User: What surface does this nanobody cover on its target, an Hpt domain-containing protein from Clostridia?
Target: MDAKEKEILMDAGIDVDGGIERCMGNEALYKKLIKRIWQDTNYQEVLSGMEAGSMDQVLKAAHTLKGISGNLGFTRLYEITEEIVKQIREEHYEEIGDKIAELTENYEKVMSALDKTGNH
Starting nanobody: QVQLVESGGGSVQAGGSLRLSCAASGSTSLVEAMGWFRQAPGKEREGVAALRTKTGDTYYANSVKGRFTVSLDNAKNTVYLQMNSLKPEDTALYYCAAMLSRFARLLEPESYLYWGQGTQVTVSA

Structure prediction before any mutation:
């Protein structure tokens, strides 16, 4: 991975070094794994759940997206989805809309960086 | 939630035309792209044509370029697939699909969250 690619990914909140380390130093494996996000529908399921008023759907999708984010080093997405899950489990819904907006902003930053670096 | 209902399938001889319709209902304002997919017996589901609902940009599989046209009627929340110069190789179950993300590969079925039940197209030699 060249320095320009790494900088673009890290600026989007992708912990590249940690992700490669979790792949036992296998950079090629890590790059294969981060491309899987293009085929994941959990972000869309969060949006769908919010529109339907189904907090069960939001919780399930956000929890899965949190796991994916943690494994791939999408650090900001992990933190945001963790907070969404916490708010739903505690039934504190007053700030959930703001957190969904943060989720969208950061999801799009990650996906834009992956697109820009050819990781699709 | 988005519900998709396809119609317009049928049997036609090679060289003929069909027009498929996909009526979308529910949370249609969230839809960022709609696409047509097909699955022939013994084959995997493949992308045929798709469009971005907000820009109108269209995408086609190479096998259908120049023969098929995808279009959207926003007022009716309906996507069409005009299929001209049909070939026996176009015989398949045709599905409509919708996605809620701007960041996806539009001819890749794995990127789509919502699916219709499909409409059969049969093209005889």

Advisor: A mostly helical patch, spanning target W38 to A52 and E108 to S112, which the binder meets mainly with CDR3. Numbering is sequential along each chain, with no antibody scheme. All structures and outcomes here are computed predictions, not measurements.

User: Binder L30 rests on target E51, binder F103 on target W38, E108, M111 and S112, and binder E110 on target Q39. What do L to R at position 30, F to Y at position 103 and E to N at position 110 do to the interaction?

Advisor: They are predicted to loosen it. The variant has no reliable pose, and no single edit can be blamed.

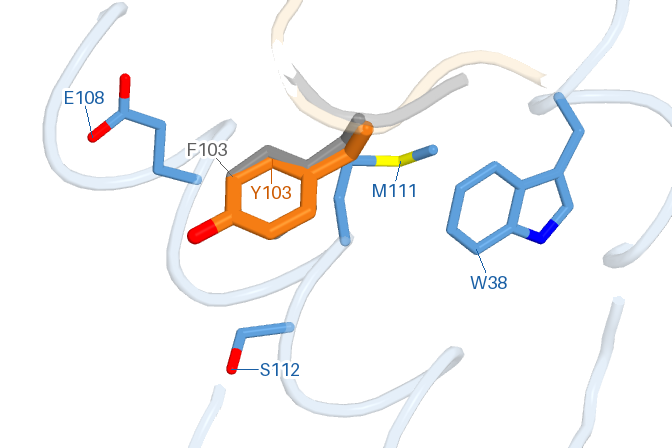
F to Y at position 103 beside target W38, E108, M111 and S112, with the old side chain gray, the new orange and the target blue. Only one of the repeated predictions is pictured each time, with dashes for its possible hydrogen bonds; the description keeps to bonds found in a majority of the models.

User: Binder S27, in CDR1, lies against target E51. Does S to A at position 27 make a stronger or weaker binder?

Advisor: A much weaker one, as modelled, with no dependable pose. Alanine lacks the hydroxyl, which may be needed beside that carboxylate.

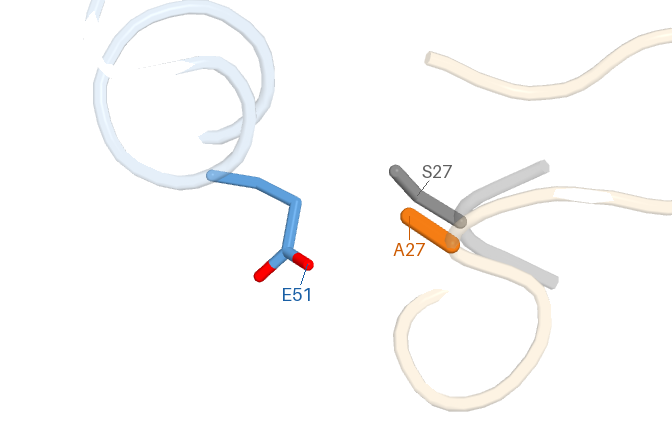
S to A at position 27, with target E51.

User: Binder E110 touches target Q39. What does E to Q at position 110 do to affinity?

Advisor: It raises predicted affinity, giving a new working design. Glutamine only grazes target Q39 and T41. Shedding charge near target D40 may help, though the earlier asparagine did that too, in a losing combination.

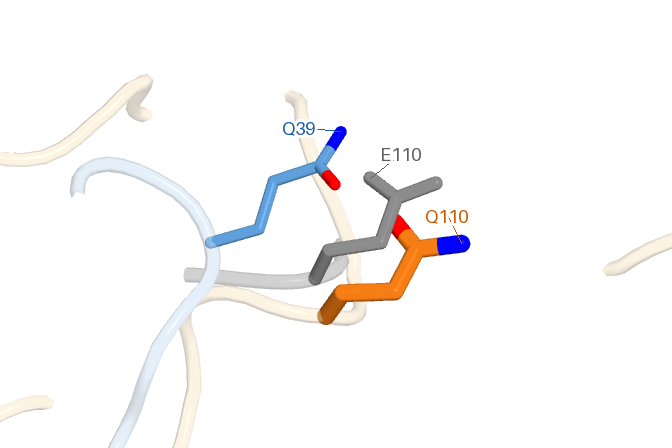
E to Q at position 110, with target Q39.

User: Binder L30 meets target E51, and binder F103 the patch around target W38. Do L to V at position 30 and F to L at position 103 leave binding intact?

Advisor: No, predicted binding is badly impaired, and the pose is uncertain. Both side chains shrink, so either might fall short of its partners.

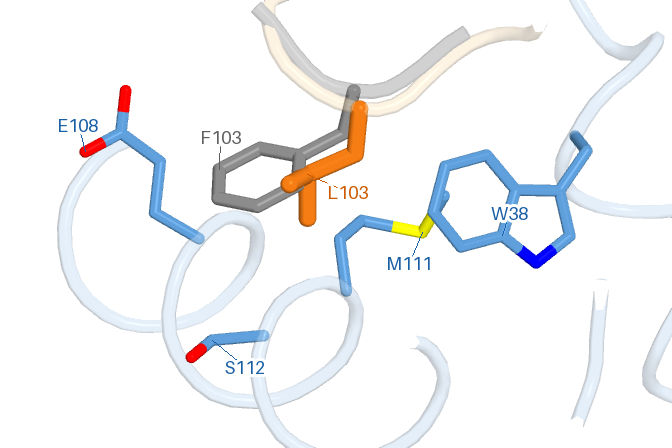
F to L at position 103, overlaid on the earlier pose, with target W38, E108, M111 and S112.

User: Binder S101 touches target Q44, binder R105 hydrogen-bonds to target H120's backbone, and binder Q110 brushes target Q39 and T41. Gain, loss or no change from S to G at position 101, R to I at position 105 and Q to I at position 110?

Advisor: A large predicted loss, without a trustworthy pose. Each edit removes a polar side chain, but their effects cannot be separated.

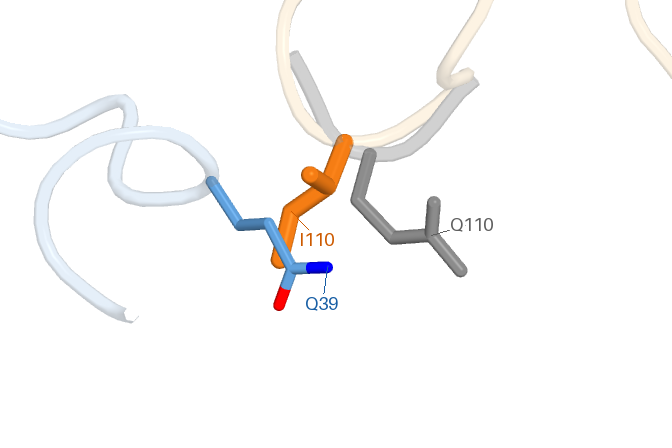
Q to I at position 110, overlaid on the earlier pose, with target Q39.

User: Binder E32, in CDR1, has no steady target contact. Is E to Q at position 32 beneficial?

Advisor: Yes, it is predicted to help, and it joins the working design. Glutamine makes no lasting contact either, so contacts don't explain the gain.

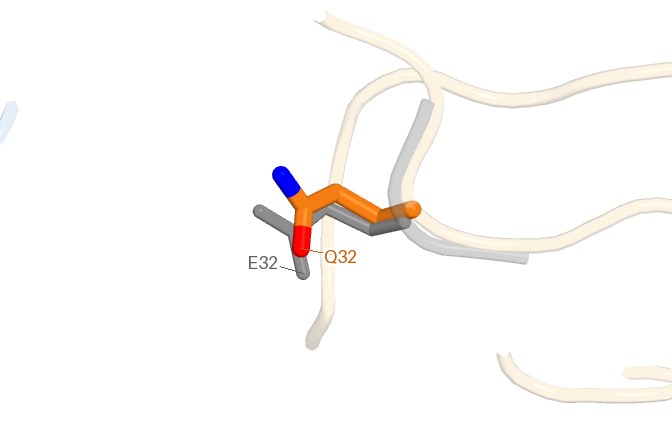
E to Q at position 32, with no target residue close enough to draw.

User: Binder S111 makes a backbone hydrogen bond with target Q44. What does S to T at position 111 do to the interaction?

Advisor: Nothing notable in the prediction, so the working design keeps serine. The bond persists, and the extra methyl seems to be tolerated.

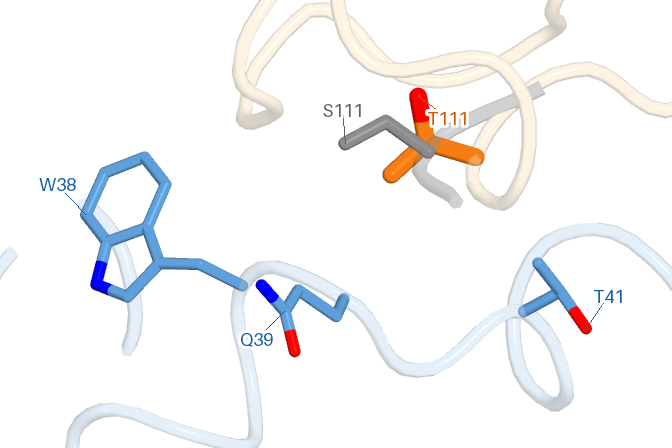
S to T at position 111, with target W38, Q39 and T41.

User: Binder R102 lies against target E108 in a salt bridge. Is the binder stronger or weaker with R to Y at position 102?

Advisor: Far weaker, by prediction, with no settled pose. Tyrosine cannot supply the positive charge, a likely reason.

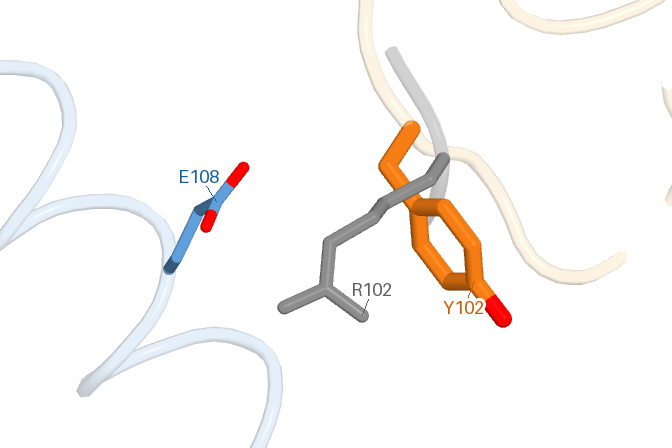
R to Y at position 102, overlaid on the earlier pose, with target E108.

User: Binder F103 covers the target's W38 patch, while binder S111 and Y114 hydrogen-bond to target Q44 and S48 respectively. How does affinity respond to F to W at position 103, S to Y at position 111 and Y to I at position 114?

Advisor: Computed affinity drops sharply, and no convincing pose emerges. The larger rings may crowd the interface, or the lost hydroxyl at binder position 114 may matter.

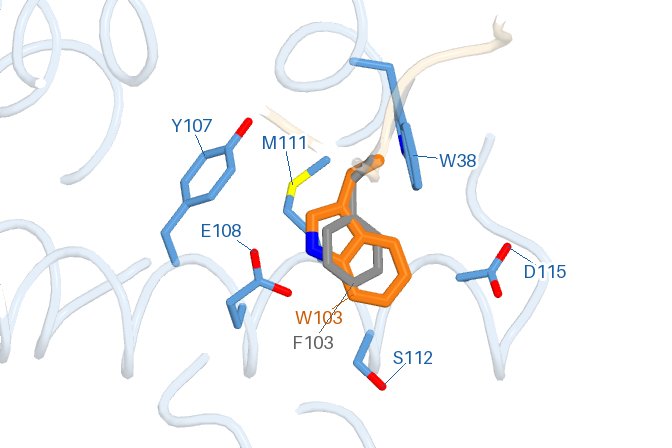
F to W at position 103, with target W38, Y107, E108, M111, S112 and D115.

User: Binder L100 packs against target Q44, L47 and S48, and both it and binder S111 make backbone hydrogen bonds to that Q44. Does binding survive L to T at position 100 and S to N at position 111?

Advisor: It is predicted to suffer heavily, leaving the pose in doubt. Losing leucine's nonpolar bulk is a plausible cause, though asparagine may contribute.

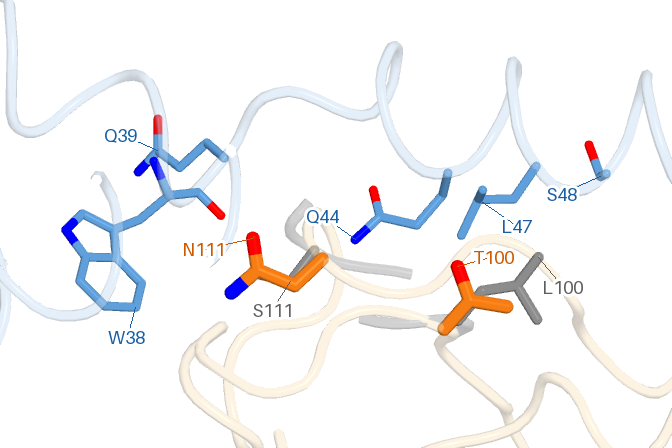
L to T at position 100 and S to N at position 111, with target W38, Q39, Q44, L47 and S48.

User: Binder T55, in CDR2, has no steady contact, binder A104 skims target W38, and binder S111 bonds to target Q44. Gain or loss from T to D at position 55, A to M at position 104 and S to T at position 111?

Advisor: A predicted gain, and all three enter the working design. Binder M104 spreads over target W38, Q39 and D40, binder T111 adds packing with target Q39, and binder D55 stays unengaged. Binder S101 gains a hydrogen bond to target Y107 and binder R105 settles against target W38, while binder F103 leaves target S112 and binder Q110 leaves target Q39. Methionine's reach may be the reason, but this variant doesn't isolate it.

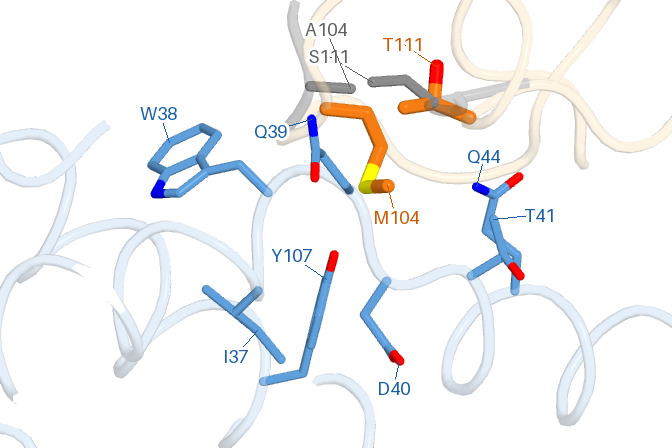
A to M at position 104 and S to T at position 111, with target I37 through T41, Q44 and Y107.

User: Binder S101 touches target Y43, Q44 and Y107, and binder L113 touches target T41, Q44 and E45. Are S to V at position 101 and L to I at position 113 beneficial?

Advisor: No, they are modelled as very detrimental, with no firm pose. Valine lacks serine's hydroxyl, and both replacements branch near the backbone, which may fit poorly.

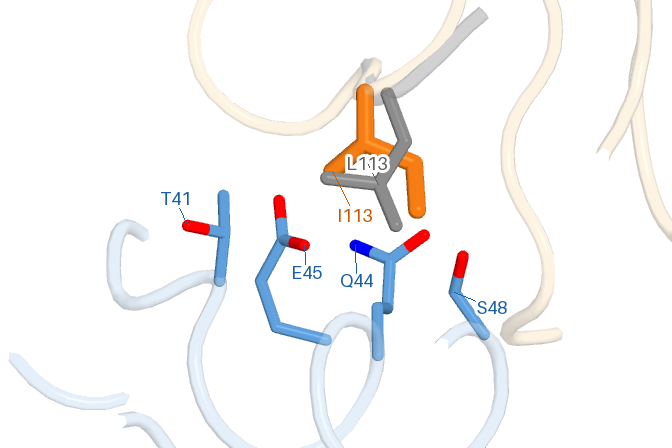
L to I at position 113, with target T41, Q44, E45 and S48.

User: Binder L100 sits against target Q44, L47 and S48. What does L to Q at position 100 do to the interaction?

Advisor: It greatly loosens the predicted interaction, and the pose is unreliable. Together with the threonine variant, this suggests a nonpolar side chain belongs beside target L47.

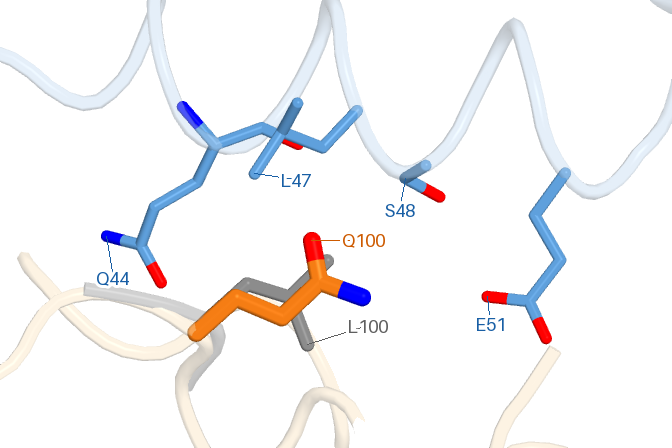
L to Q at position 100, with target Q44, L47, S48 and E51.

User: Binder M99 grazes target Q44, and binder F103 rests on target W38, E108 and M111. Stronger or weaker with M to Q at position 99 and F to Y at position 103?

Advisor: Stronger, as predicted, and both are carried forward. Each keeps its predecessor's contacts, while binder M104 now also packs against target Q44. Neither edit can be credited alone, but tyrosine's earlier loss may reflect its companion edits or that design's setting.

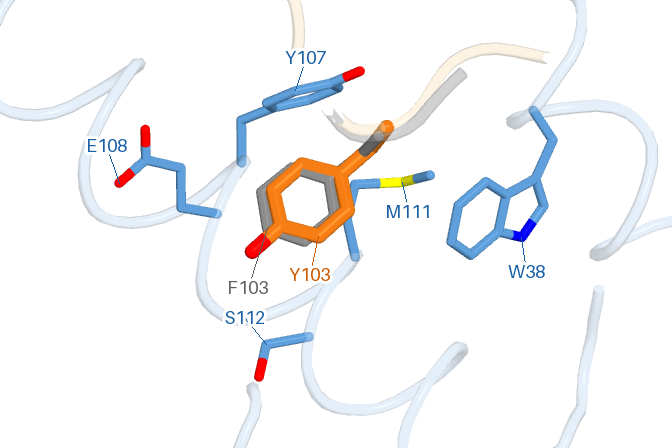
F to Y at position 103, with target W38, Y107, E108, M111 and S112.

User: Binder M104 spans target W38, D40 and Q44. What does M to A at position 104 do to affinity?

Advisor: It lowers expected affinity steeply. Alanine only brushes target W38 and Q44. Binder Y103 picks up target S112, but binder S101 loses target Y107 and binder R105 loses its backbone bond with target W38. Methionine appears both to fill space and to steady the loop.

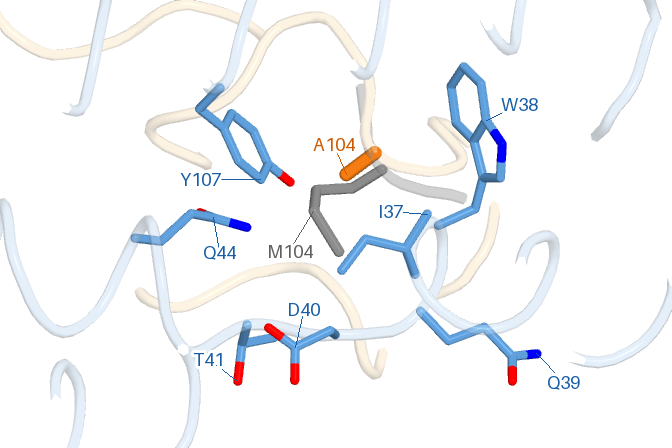
M to A at position 104, with target I37 through T41, Q44 and Y107.

User: Binder Y103 lies on target W38, E108 and M111. Does Y to H at position 103 leave binding intact?

Advisor: No, modelled binding is severely impaired. Histidine keeps target E108 and M111 but misses W38. Binder S101 loses target Y107 and binder M104 loses target D40, although binder R102 regains its salt bridge with target E108. The smaller, more polar ring probably covers this largely nonpolar patch poorly.

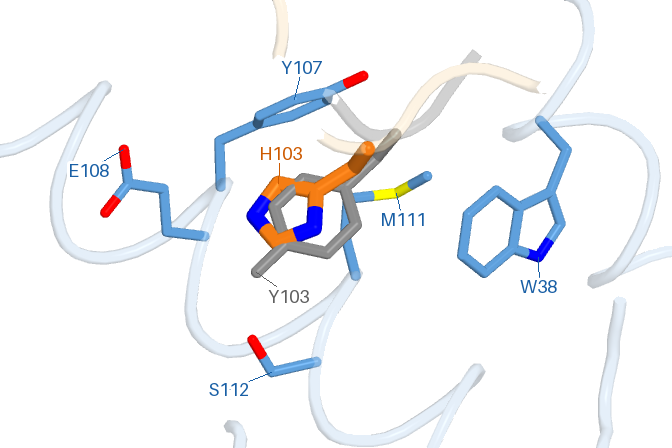
Y to H at position 103, with target W38, Y107, E108, M111 and S112.

User: Binder S101 touches target Y43 and Q44 and hydrogen-bonds to target Y107, while binder R105 packs against target W38, bonded backbone to backbone. Gain or loss from S to N at position 101 and R to P at position 105?

Advisor: A large computed loss. Asparagine preserves serine's contacts, but proline loses the backbone bond and only skims target W38 and Q39. Binder M104 also slips off target D40 and Q44. Proline, rigid and lacking a backbone NH, is the likelier cause, though it isn't isolated.

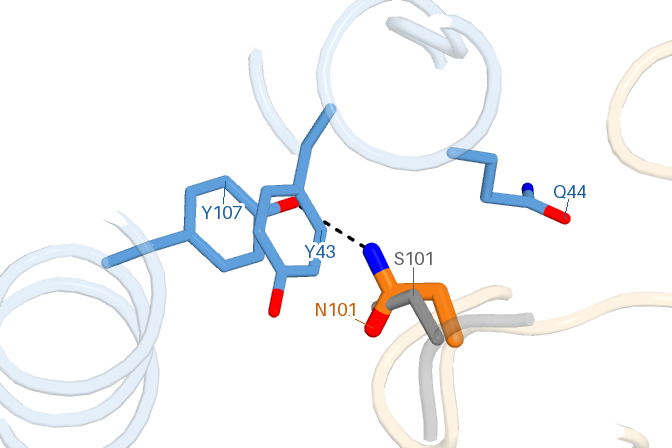
S to N at position 101, with target Y43, Q44 and Y107.

User: Which design is best overall?

Advisor: The working design carrying binder Q32, D55, Q99, Y103, M104, Q110 and T111. It is predicted to bind far better than the start, with a confidently modelled interface.
Sequence: QVQLVESGGGSVQAGGSLRLSCAASGSTSLVQAMGWFRQAPGKEREGVAALRTKDGDTYYANSVKGRFTVSLDNAKNTVYLQMNSLKPEDTALYYCAAQLSRYMRLLEPQTYLYWGQGTQVTVSA

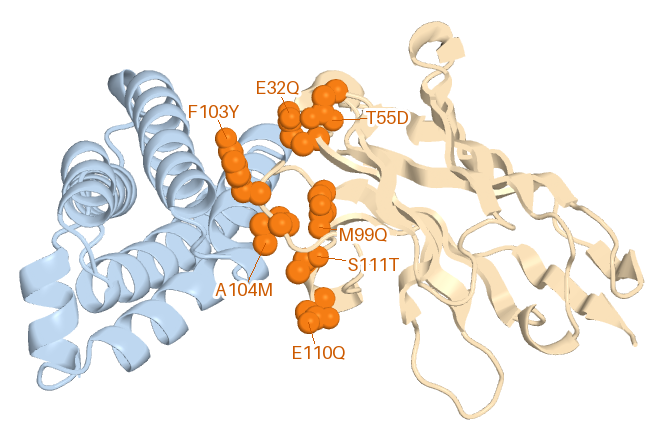
The whole final complex, target pale blue and binder pale orange, with side chains that differ from the start as orange spheres.

User: What does this target want from a binder?

Advisor: The predictions favor a CDR3 wrapped around target W38 and Q44. On the binder, that means nonpolar leucine at 100 beside target L47, a tyrosine or phenylalanine ring at 103 against target W38 and M111, and long, flexible methionine at 104. Binder S101, R105 and Y114 hydrogen-bond to target Y107, W38 and S48 respectively, while L113 and a small serine or threonine at 111 meet target Q44. Binder S27 and L30 hold target E51, and glutamine is favored over glutamate at binder positions 32 and 110.

The clearest things to avoid in the binder are alanine at 27 or 104, glutamine at 100, histidine at 103, and tyrosine in place of R102, even though that arginine's salt bridge comes and goes. Proline at 105 is also suspect, on less direct evidence.